# Substitutions in a nanobody against a Bacillales sigma factor

A surface that mixes exposed hydrophobic side chains with carboxylates poses a chemical problem: a binder must cover the oily parts without leaving the charges buried and unpartnered. The helical site considered here, on an RNA polymerase sigma factor from Bacillales, is such a surface. All structures and binding outcomes below were predicted by computation, and none was measured in an experiment.

Target sequence: MELEEEIELIAQAQRGDSDALAKLFHYHYSFLFKYCIKITLNKELTEDLVQDTFLKGIVYIRNYDGTSKFSSWLITIASRLYTDQLRKKKRERFWLKNQREQHRRKLKWDAVKEGLDWSDVMEAFSELEEEIRMPVLLKHYYGFRYEEIAEMLSLREGTVKSRVHNGLKKLRKELAENERAK

Starting nanobody: EVQLLESGGGEVQPGGSLRLSCAASGFTISKYIMSWYRQAPGKQREWVSIISRSGSTLYAESVKGRFTISRDNAKNTLYLQMSSLRAEDTAVYYCARPNGTGIFSFFRLFGYWGQGTLVTVKP

Modelled complex:
Amino acid sequence: MELEEEIELIAQAQRGDSDALAKLFHYHYSFLFKYCIKITLNKELTEDLVQDTFLKGIVYIRNYDGTSKFSSWLITIASRLYTDQLRKKKRERFWLKNQREQHRRKLKWDAVKEGLDWSDVMEAFSELEEEIRMPVLLKHYYGFRYEEIAEMLSLREGTVKSRVHNGLKKLRKELAENERAK
Amino acid sequence: EVQLLESGGGEVQPGGSLRLSCAASGFTISKYIMSWYRQAPGKQREWVSIISRSGSTLYAESVKGRFTISRDNAKNTLYLQMSSLRAEDTAVYYCARPNGTGIFSFFRLFGYWGQGTLVTVKP
Repeated sequence: MELEEEIELIAQAQRGDSDALAKLFHYHYSFLFKYCIKITLNKELTEDLVQDTFLKGIVYIRNYDGTSKFSSWLITIASRLYTDQLRKKKRERFWLKNQREQHRRKLKWDAVKEGLDWSDVMEAFSELEEEIRMPVLLKHYYGFRYEEIAEMLSLREGTVKSRVHNGLKKLRKELAENERAK
Repeated sequence: EVQLLESGGGEVQPGGSLRLSCAASGFTISKYIMSWYRQAPGKQREWVSIISRSGSTLYAESVKGRFTISRDNAKNTLYLQMSSLRAEDTAVYYCARPNGTGIFSFFRLFGYWGQGTLVTVKP
């Protein structure tokens, strides 16, 4: 879909055209799925997060002003939703962990089936803690600025910078070890 | 057989509160987006609220801040807590389920509907 066509679909969707909105979301589905699977590392959570992002988009599209790419706008919604879910889950329960080898292999298989390139870099990303993985992805894979990430994740900018720094350090160590093993 | 059974409607004074219930059978409520709609006399049916499979909620602007959608998965029941009721909230309220569980199922508006429960807010 060319940029001019996307702009027209957005304008139609903002006027309440549900067919235009459906086409727009259908076009962005794969991109949003790939982001969501990277942050959740769970197929069922990804499917729910993508759906929830699109549901919020129905209401929020009237507020889309075009100052960012539509895909970046969707990532913003998804990131805020997932951060809220993580904070609620942490307050309600403190039990969650354990990635067994089989669970990781199934996740990789499911992600590749949906078109994600599971590189050595992606493998290293999957080893990061959720709170570290999101800022690193948003900064260095998706190109957001630190202040934007801080707003998205409801964090202080210094916390974002620290998490990105620590995440990159861990990624460099992991990738260096993979090169030695080759 | 999929069935949806609303209850909890009635007459109330302006500013009053009601809680609507929708008992679901024949399917697991948490596997679907669930919705409330309403239809005032002589008007088209309008969307009121949605709760997603993950529990995320969304409201029509006219009811935001006054209505709360929720569900009890153990009882397989959807709720709509209504407060600060106004005359314009007078309508038959319906719970609804889409035909499928797909990510885009909410665009297909048709599915399974309850019989409705009448809410009357006195002038």

Numbering is sequential along each chain and follows no antibody scheme. Each design was made from the running best, initially the starting nanobody, and compared with it.

## S54R/I103A/F107S

In CDR2, S54 touched target D48 and hydrogen-bonded to D52. In CDR3, I103 lay against target Y29, E47, V50, Q51 and F54, and F107 against L21, A22 and F25. Following S54R/I103A/F107S, the nanobody was predicted to bind far less tightly.

It could not be placed reliably on the target. Shrinking two hydrophobic side chains may have removed needed packing, but the arginine could also have contributed.

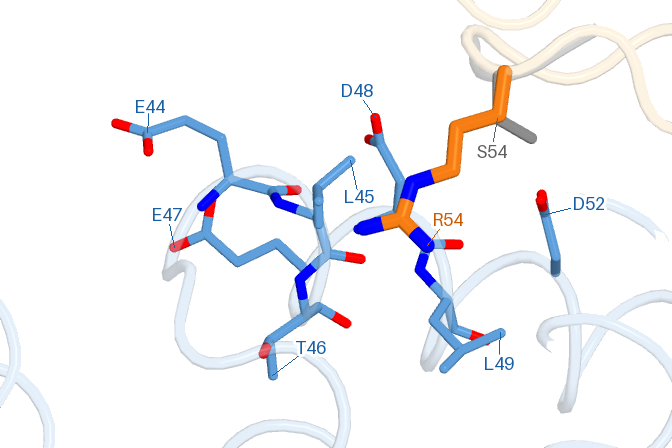
S54R, laid onto the earlier pose near target D48 and D52, with the old side chain gray, the new one orange and target residues blue. The close-ups each come from a single predicted structure, whose polar contacts are dashed; the discussion ignores those that don't recur across predictions.

## S54H/S56Q/F107W

CDR2 serines S54 and S56 both hydrogen-bonded to target D52, while F107 covered target L21, A22 and F25. Given S54H/S56Q/F107W, predicted binding dropped sharply.

No dependable arrangement emerged. All three side chains grew, so crowding was plausible, though none could be blamed individually.

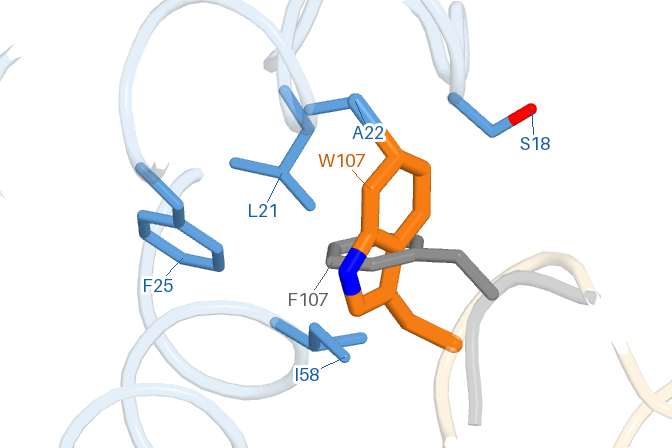
F107W beside target L21, A22 and F25.

## I33M

In CDR1, I33 rested against target Q51 and L55. When I33M was introduced into the running best, modelled binding declined steeply.

This substitution alone left the nanobody's placement uncertain. Methionine is also hydrophobic, but longer and more flexible, which suggested that isoleucine's compact, branched shape mattered.

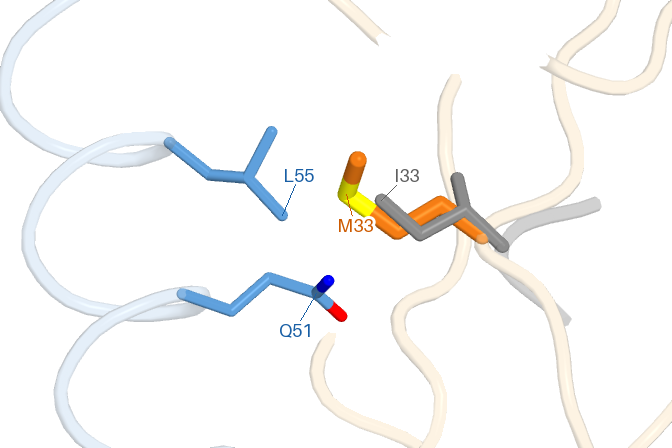
I33M beside target Q51 and L55.

## F107L

The ring of F107 in CDR3 touched target L21, A22 and F25. F107L was a predicted improvement on the running best and was carried forward.

Leucine kept only the contact with target A22, and binder S54 stopped touching target D48. These losses did not explain the gain, although a smaller hydrophobic side chain may have let the loop settle more comfortably.

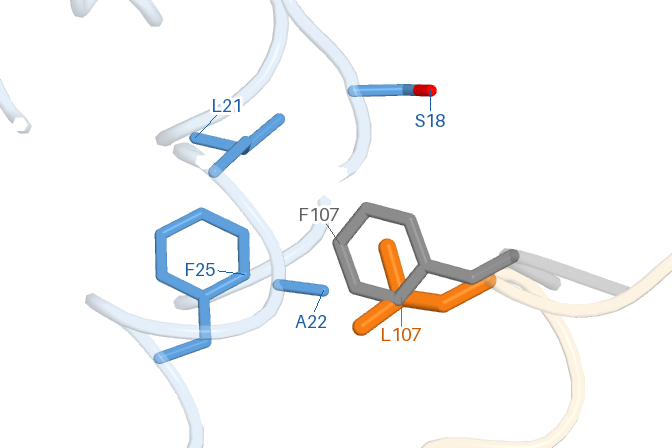
F107L near target S18, L21, A22 and F25.

## I50M/S54H/F104W

In CDR2, I50 touched target L55 and S54 hydrogen-bonded to target D52. In CDR3, F104 sat among target F25, H26, Y29 and F54. Following I50M/S54H/F104W, the complex was predicted to be far less stable.

Its geometry was unresolved. Tryptophan may have overfilled the aromatic pocket, but either CDR2 substitution could also have done harm.

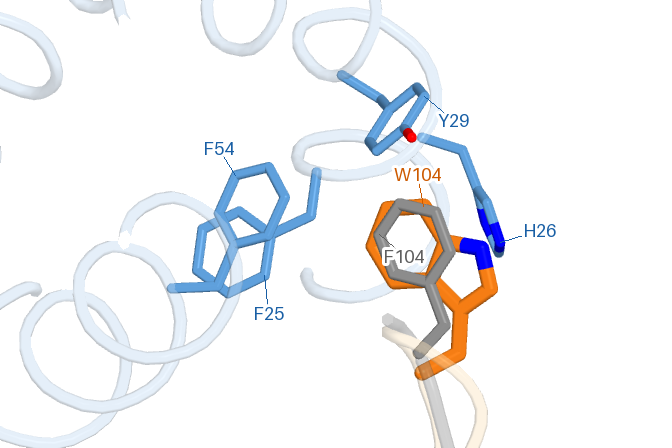
F104W among target F25, H26, Y29 and F54.

## L107V

L107 in CDR3 touched target A22. Following L107V, the nanobody was expected to bind less tightly.

Valine touched target L21 as well as A22, and binder R108 gained a salt bridge to target D19, so the contacts did not account for the decline. Valine branches next to the backbone and may have suited the loop less well than leucine.

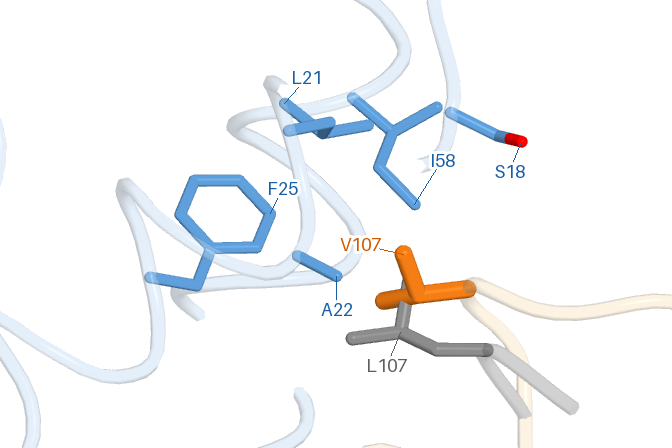
L107V near target L21, A22, F25 and I58.

## L58N

In CDR2, L58 lay across target L55, K56 and V59. Given L58N, predicted binding rose, and this design became the running best.

Asparagine stayed against target K56 and V59 and added a hydrogen bond to K56. That polar pairing perhaps outweighed the packing that both this position and binder I50 lost against target L55.

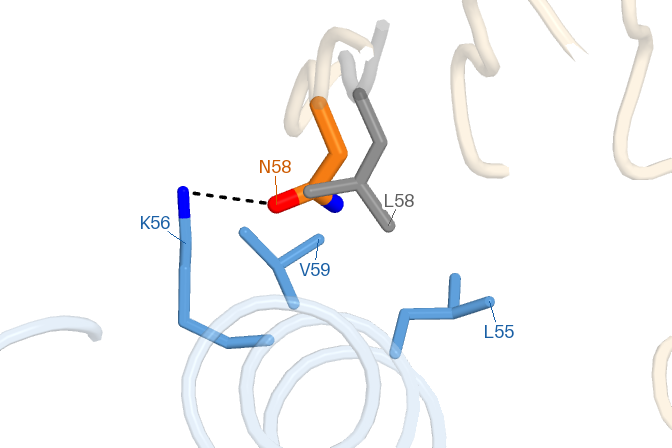
L58N beside target L55, K56 and V59.

## S56L/N58L/R108K

S56 now simply touched target D52, N58 contacted target K56 and V59, and R108 in CDR3 had no consistent partner. When S56L/N58L/R108K was introduced, computed binding improved, and all three substitutions were carried forward.

L56 reached target L81 while still touching D52. The restored L58 regained target L55 but gave up the hydrogen bond to K56, and K108 had no lasting contact. Elsewhere, framework K64 hydrogen-bonded to target Y60, binder L107 reached target L21, and binder T57 lost a backbone hydrogen bond to target K56. Wider hydrophobic coverage was a plausible cause, but no substitution was isolated.

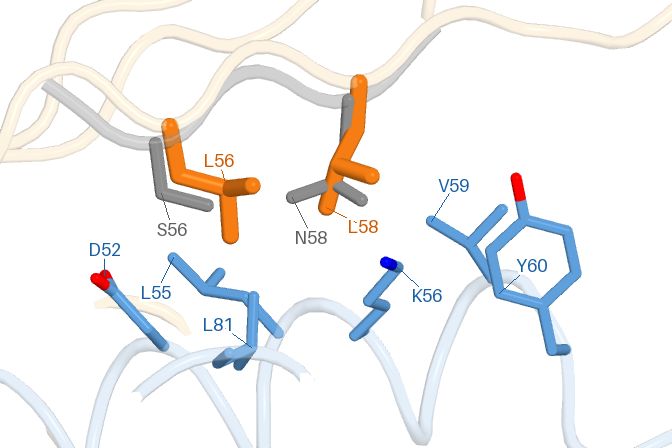
N58L and S56L near target D52, L55, K56, V59 and L81.

## S52N/F106Y/L107Y

S52 in CDR2 hydrogen-bonded to target D52. In CDR3, F106 nestled among target F25, Q51, F54, L55 and I58, and L107 met L21, A22 and F25. S52N/F106Y/L107Y was a large predicted regression from the running best.

No trustworthy pose resulted. The tyrosines may have pushed hydroxyl groups into nonpolar surroundings, or asparagine may have disrupted the serine's hydrogen bond.

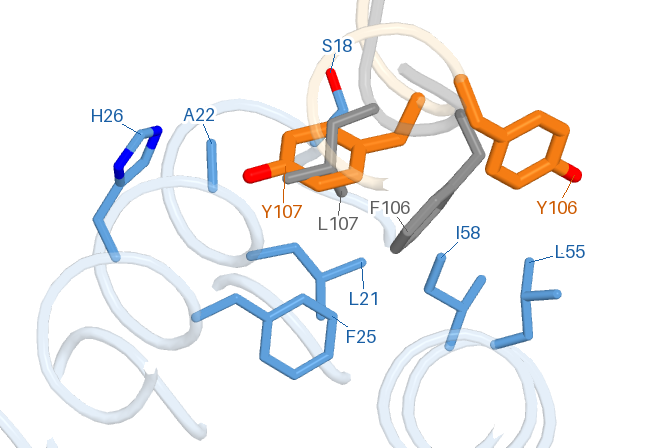
F106Y and L107Y near target L21, A22, F25, L55 and I58.

## R53N/S54D/T101S

In CDR2, R53 formed a salt bridge with target D48 and a hydrogen bond to Q51, while S54 bonded to target D52. T101 in CDR3 only grazed target Q51. Following R53N/S54D/T101S, the modelled complex was far less stable.

N53 kept the hydrogen bond but lost the salt bridge, and D54 placed a negative charge beside target D48 and D52. CDR3 contacts also shifted, with G102 losing its backbone hydrogen bond to target Q51. Replacing attraction with repulsion probably drove the decline.

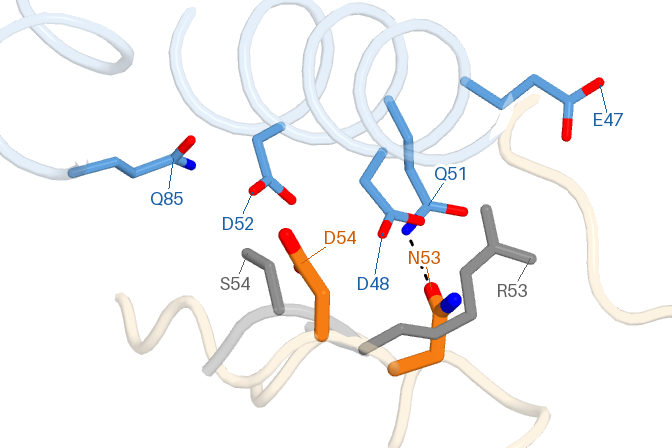
S54D and R53N near target D48, Q51 and D52.

## I103V

I103 in CDR3 touched target Y29, E47 and Q51, with a backbone hydrogen bond to Q51. Following I103V, the nanobody was predicted to bind about as tightly as the running best, which was retained.

Valine exchanged target E47 for F54 and kept the backbone bond, suggesting that isoleucine's extra carbon was dispensable.

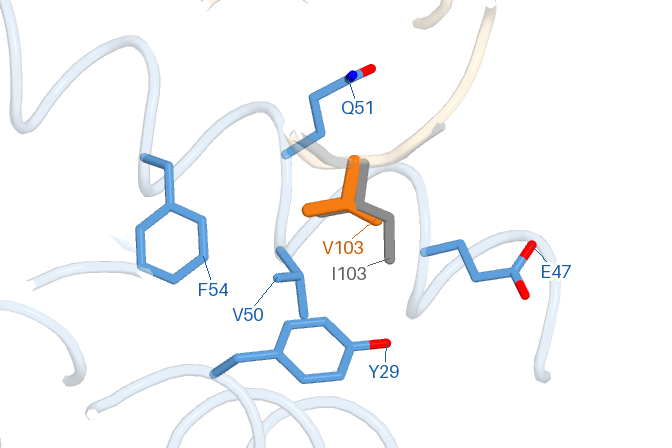
I103V among target Y29, E47, Q51 and F54.

## T101K

T101 in CDR3 made only glancing contact with target Q51. Given T101K, predicted binding stayed about level, and threonine was kept.

Lysine likewise only brushed target Q51, so its charge probably remained in solvent.

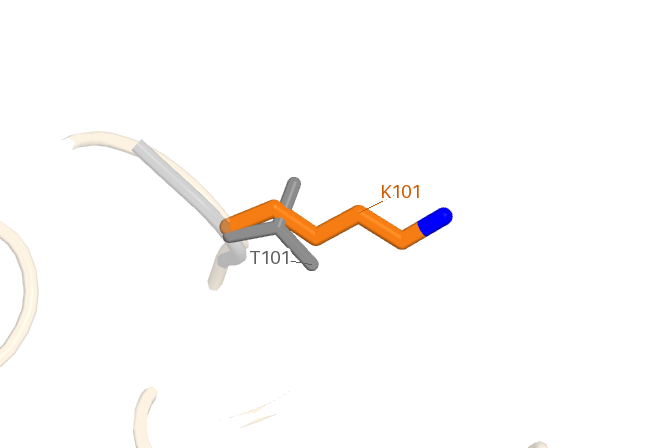
T101K, with no target residue close enough to be drawn.

## R53W

R53 in CDR2 paired with target D48 and hydrogen-bonded to Q51. When R53W was introduced into the running best, modelled binding declined.

Tryptophan lay against both residues but made neither polar interaction, and binder G102 lost its backbone bond to target Q51. Packing gained elsewhere apparently could not compensate.

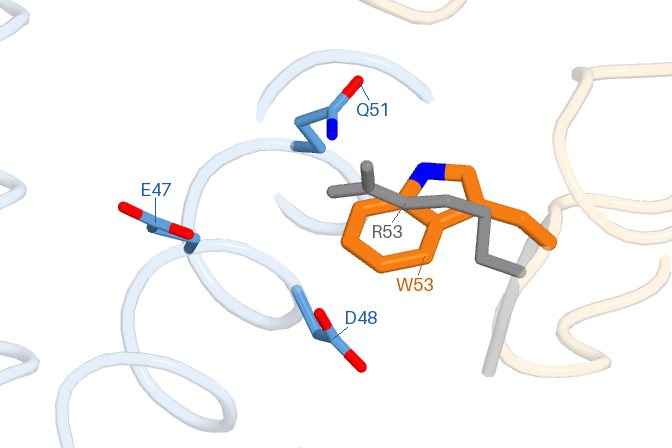
R53W beside target E47, D48 and Q51.

## I33T/L56R/F104T

I33 touched target Q51 and L55, L56 touched target D52 and L81, and F104 occupied the target's aromatic pocket. I33T/L56R/F104T, spanning all three CDRs, was a severe predicted regression.

The nanobody had no reliable placement. Making three hydrophobic contact residues polar probably cost too much packing, though their shares could not be separated.

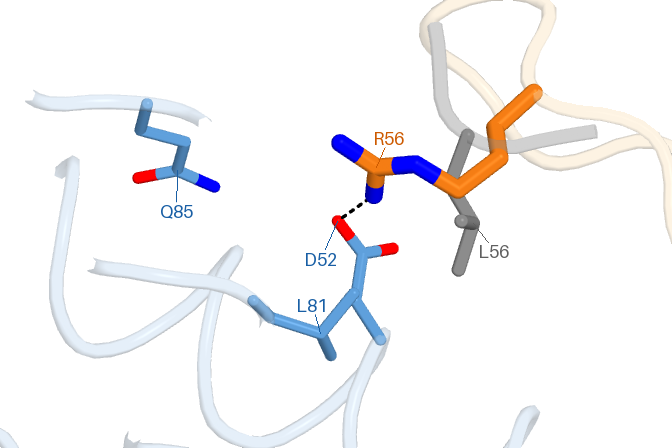
L56R near target D52, L81 and Q85.

## I103M

I103 in CDR3 rested against target Y29, E47 and Q51. Following I103M, the complex was predicted to be about equally stable, and isoleucine stayed.

Methionine preserved those contacts and the backbone bond, and also reached target V50. This position seemed to have room for a flexible chain without rewarding it.

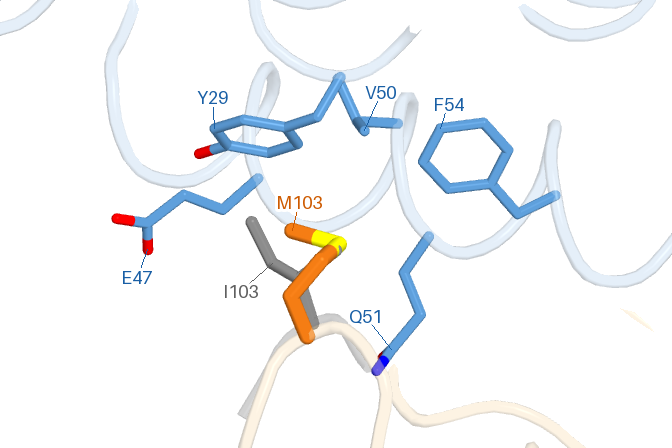
I103M among target Y29, E47, V50 and Q51.

## S54D

The hydroxyl-bearing S54 in CDR2 hydrogen-bonded to target D52. Following S54D alone, the nanobody was expected to bind less tightly.

Aspartate gained a hydrogen bond to target Q85 but sat close to D48 and D52, making repulsion the likely cause. The backbone bond from binder G102 to target Q51 gave way to one from T101. The decline was smaller than with R53N/S54D/T101S, consistent with an added cost there from losing the arginine.

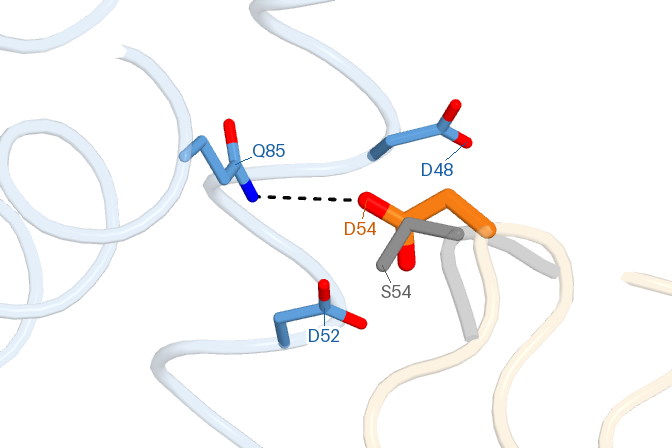
S54D near target D48, D52 and Q85.

## I103T

I103 in CDR3 contacted target Y29, E47 and Q51. Given I103T, computed binding stayed roughly level, leaving the running best unchanged.

Threonine touched target Y29 and F54 and kept the backbone bond to Q51, although binder F106 and L107 lost contact with target F25. Together with valine and methionine, it suggested that the backbone mattered more here than the exact side chain.

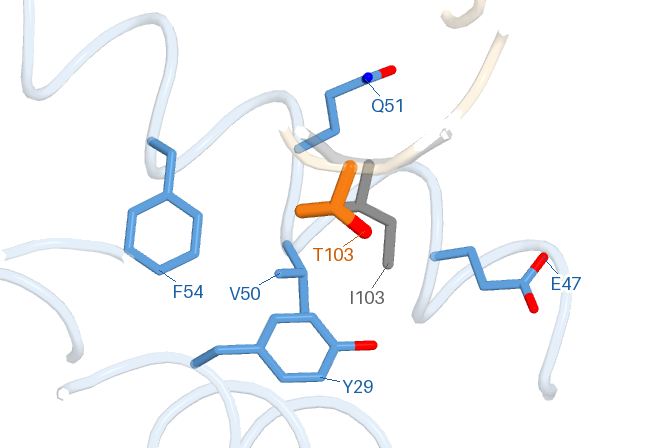
I103T among target Y29, Q51 and F54.

## The overall best: S56L/F107L/R108K

The best design differed from the start by S56L/F107L/R108K, position 58 having returned to leucine. It was predicted to bind far better than the start, with a confidently modelled interface.

Final sequence: EVQLLESGGGEVQPGGSLRLSCAASGFTISKYIMSWYRQAPGKQREWVSIISRSGLTLYAESVKGRFTISRDNAKNTLYLQMSSLRAEDTAVYYCARPNGTGIFSFLKLFGYWGQGTLVTVKP

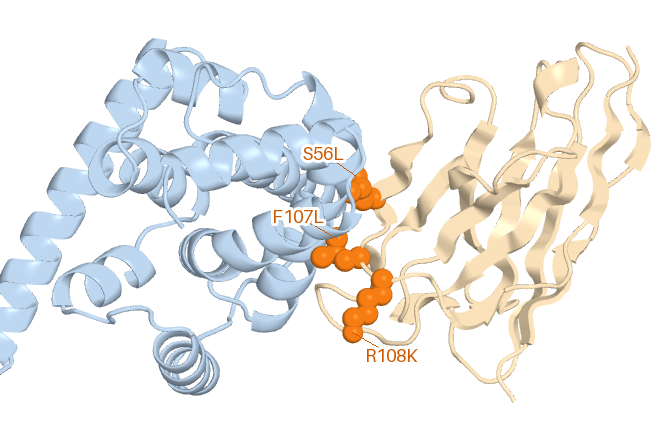
The final complex, with the target pale blue, the binder pale orange and side chains that differ from the start as orange spheres.

## What this target wants from a binder

On the target's hydrophobic face, the predictions favored keeping binder F104 and F106, although both were changed only alongside other residues. They preferred isoleucine to methionine at 33, and leucine to phenylalanine or valine at 107. Leucines at 56 and 58 extended the best design's coverage to target L81 and V59, though asparagine was preferred at 58 while 56 was serine.

Around target D48 and D52, they favored a positive R53 and small hydrogen-bonding serines at 52 and 54, with the backbone of binder G102 and I103 holding target Q51. Position 103 accepted several medium-sized side chains, and 101 tolerated lysine. The predictions argued against a negative charge at 54, against trading the salt bridge at 53 for aromatic bulk, and against enlarging several contact residues at once.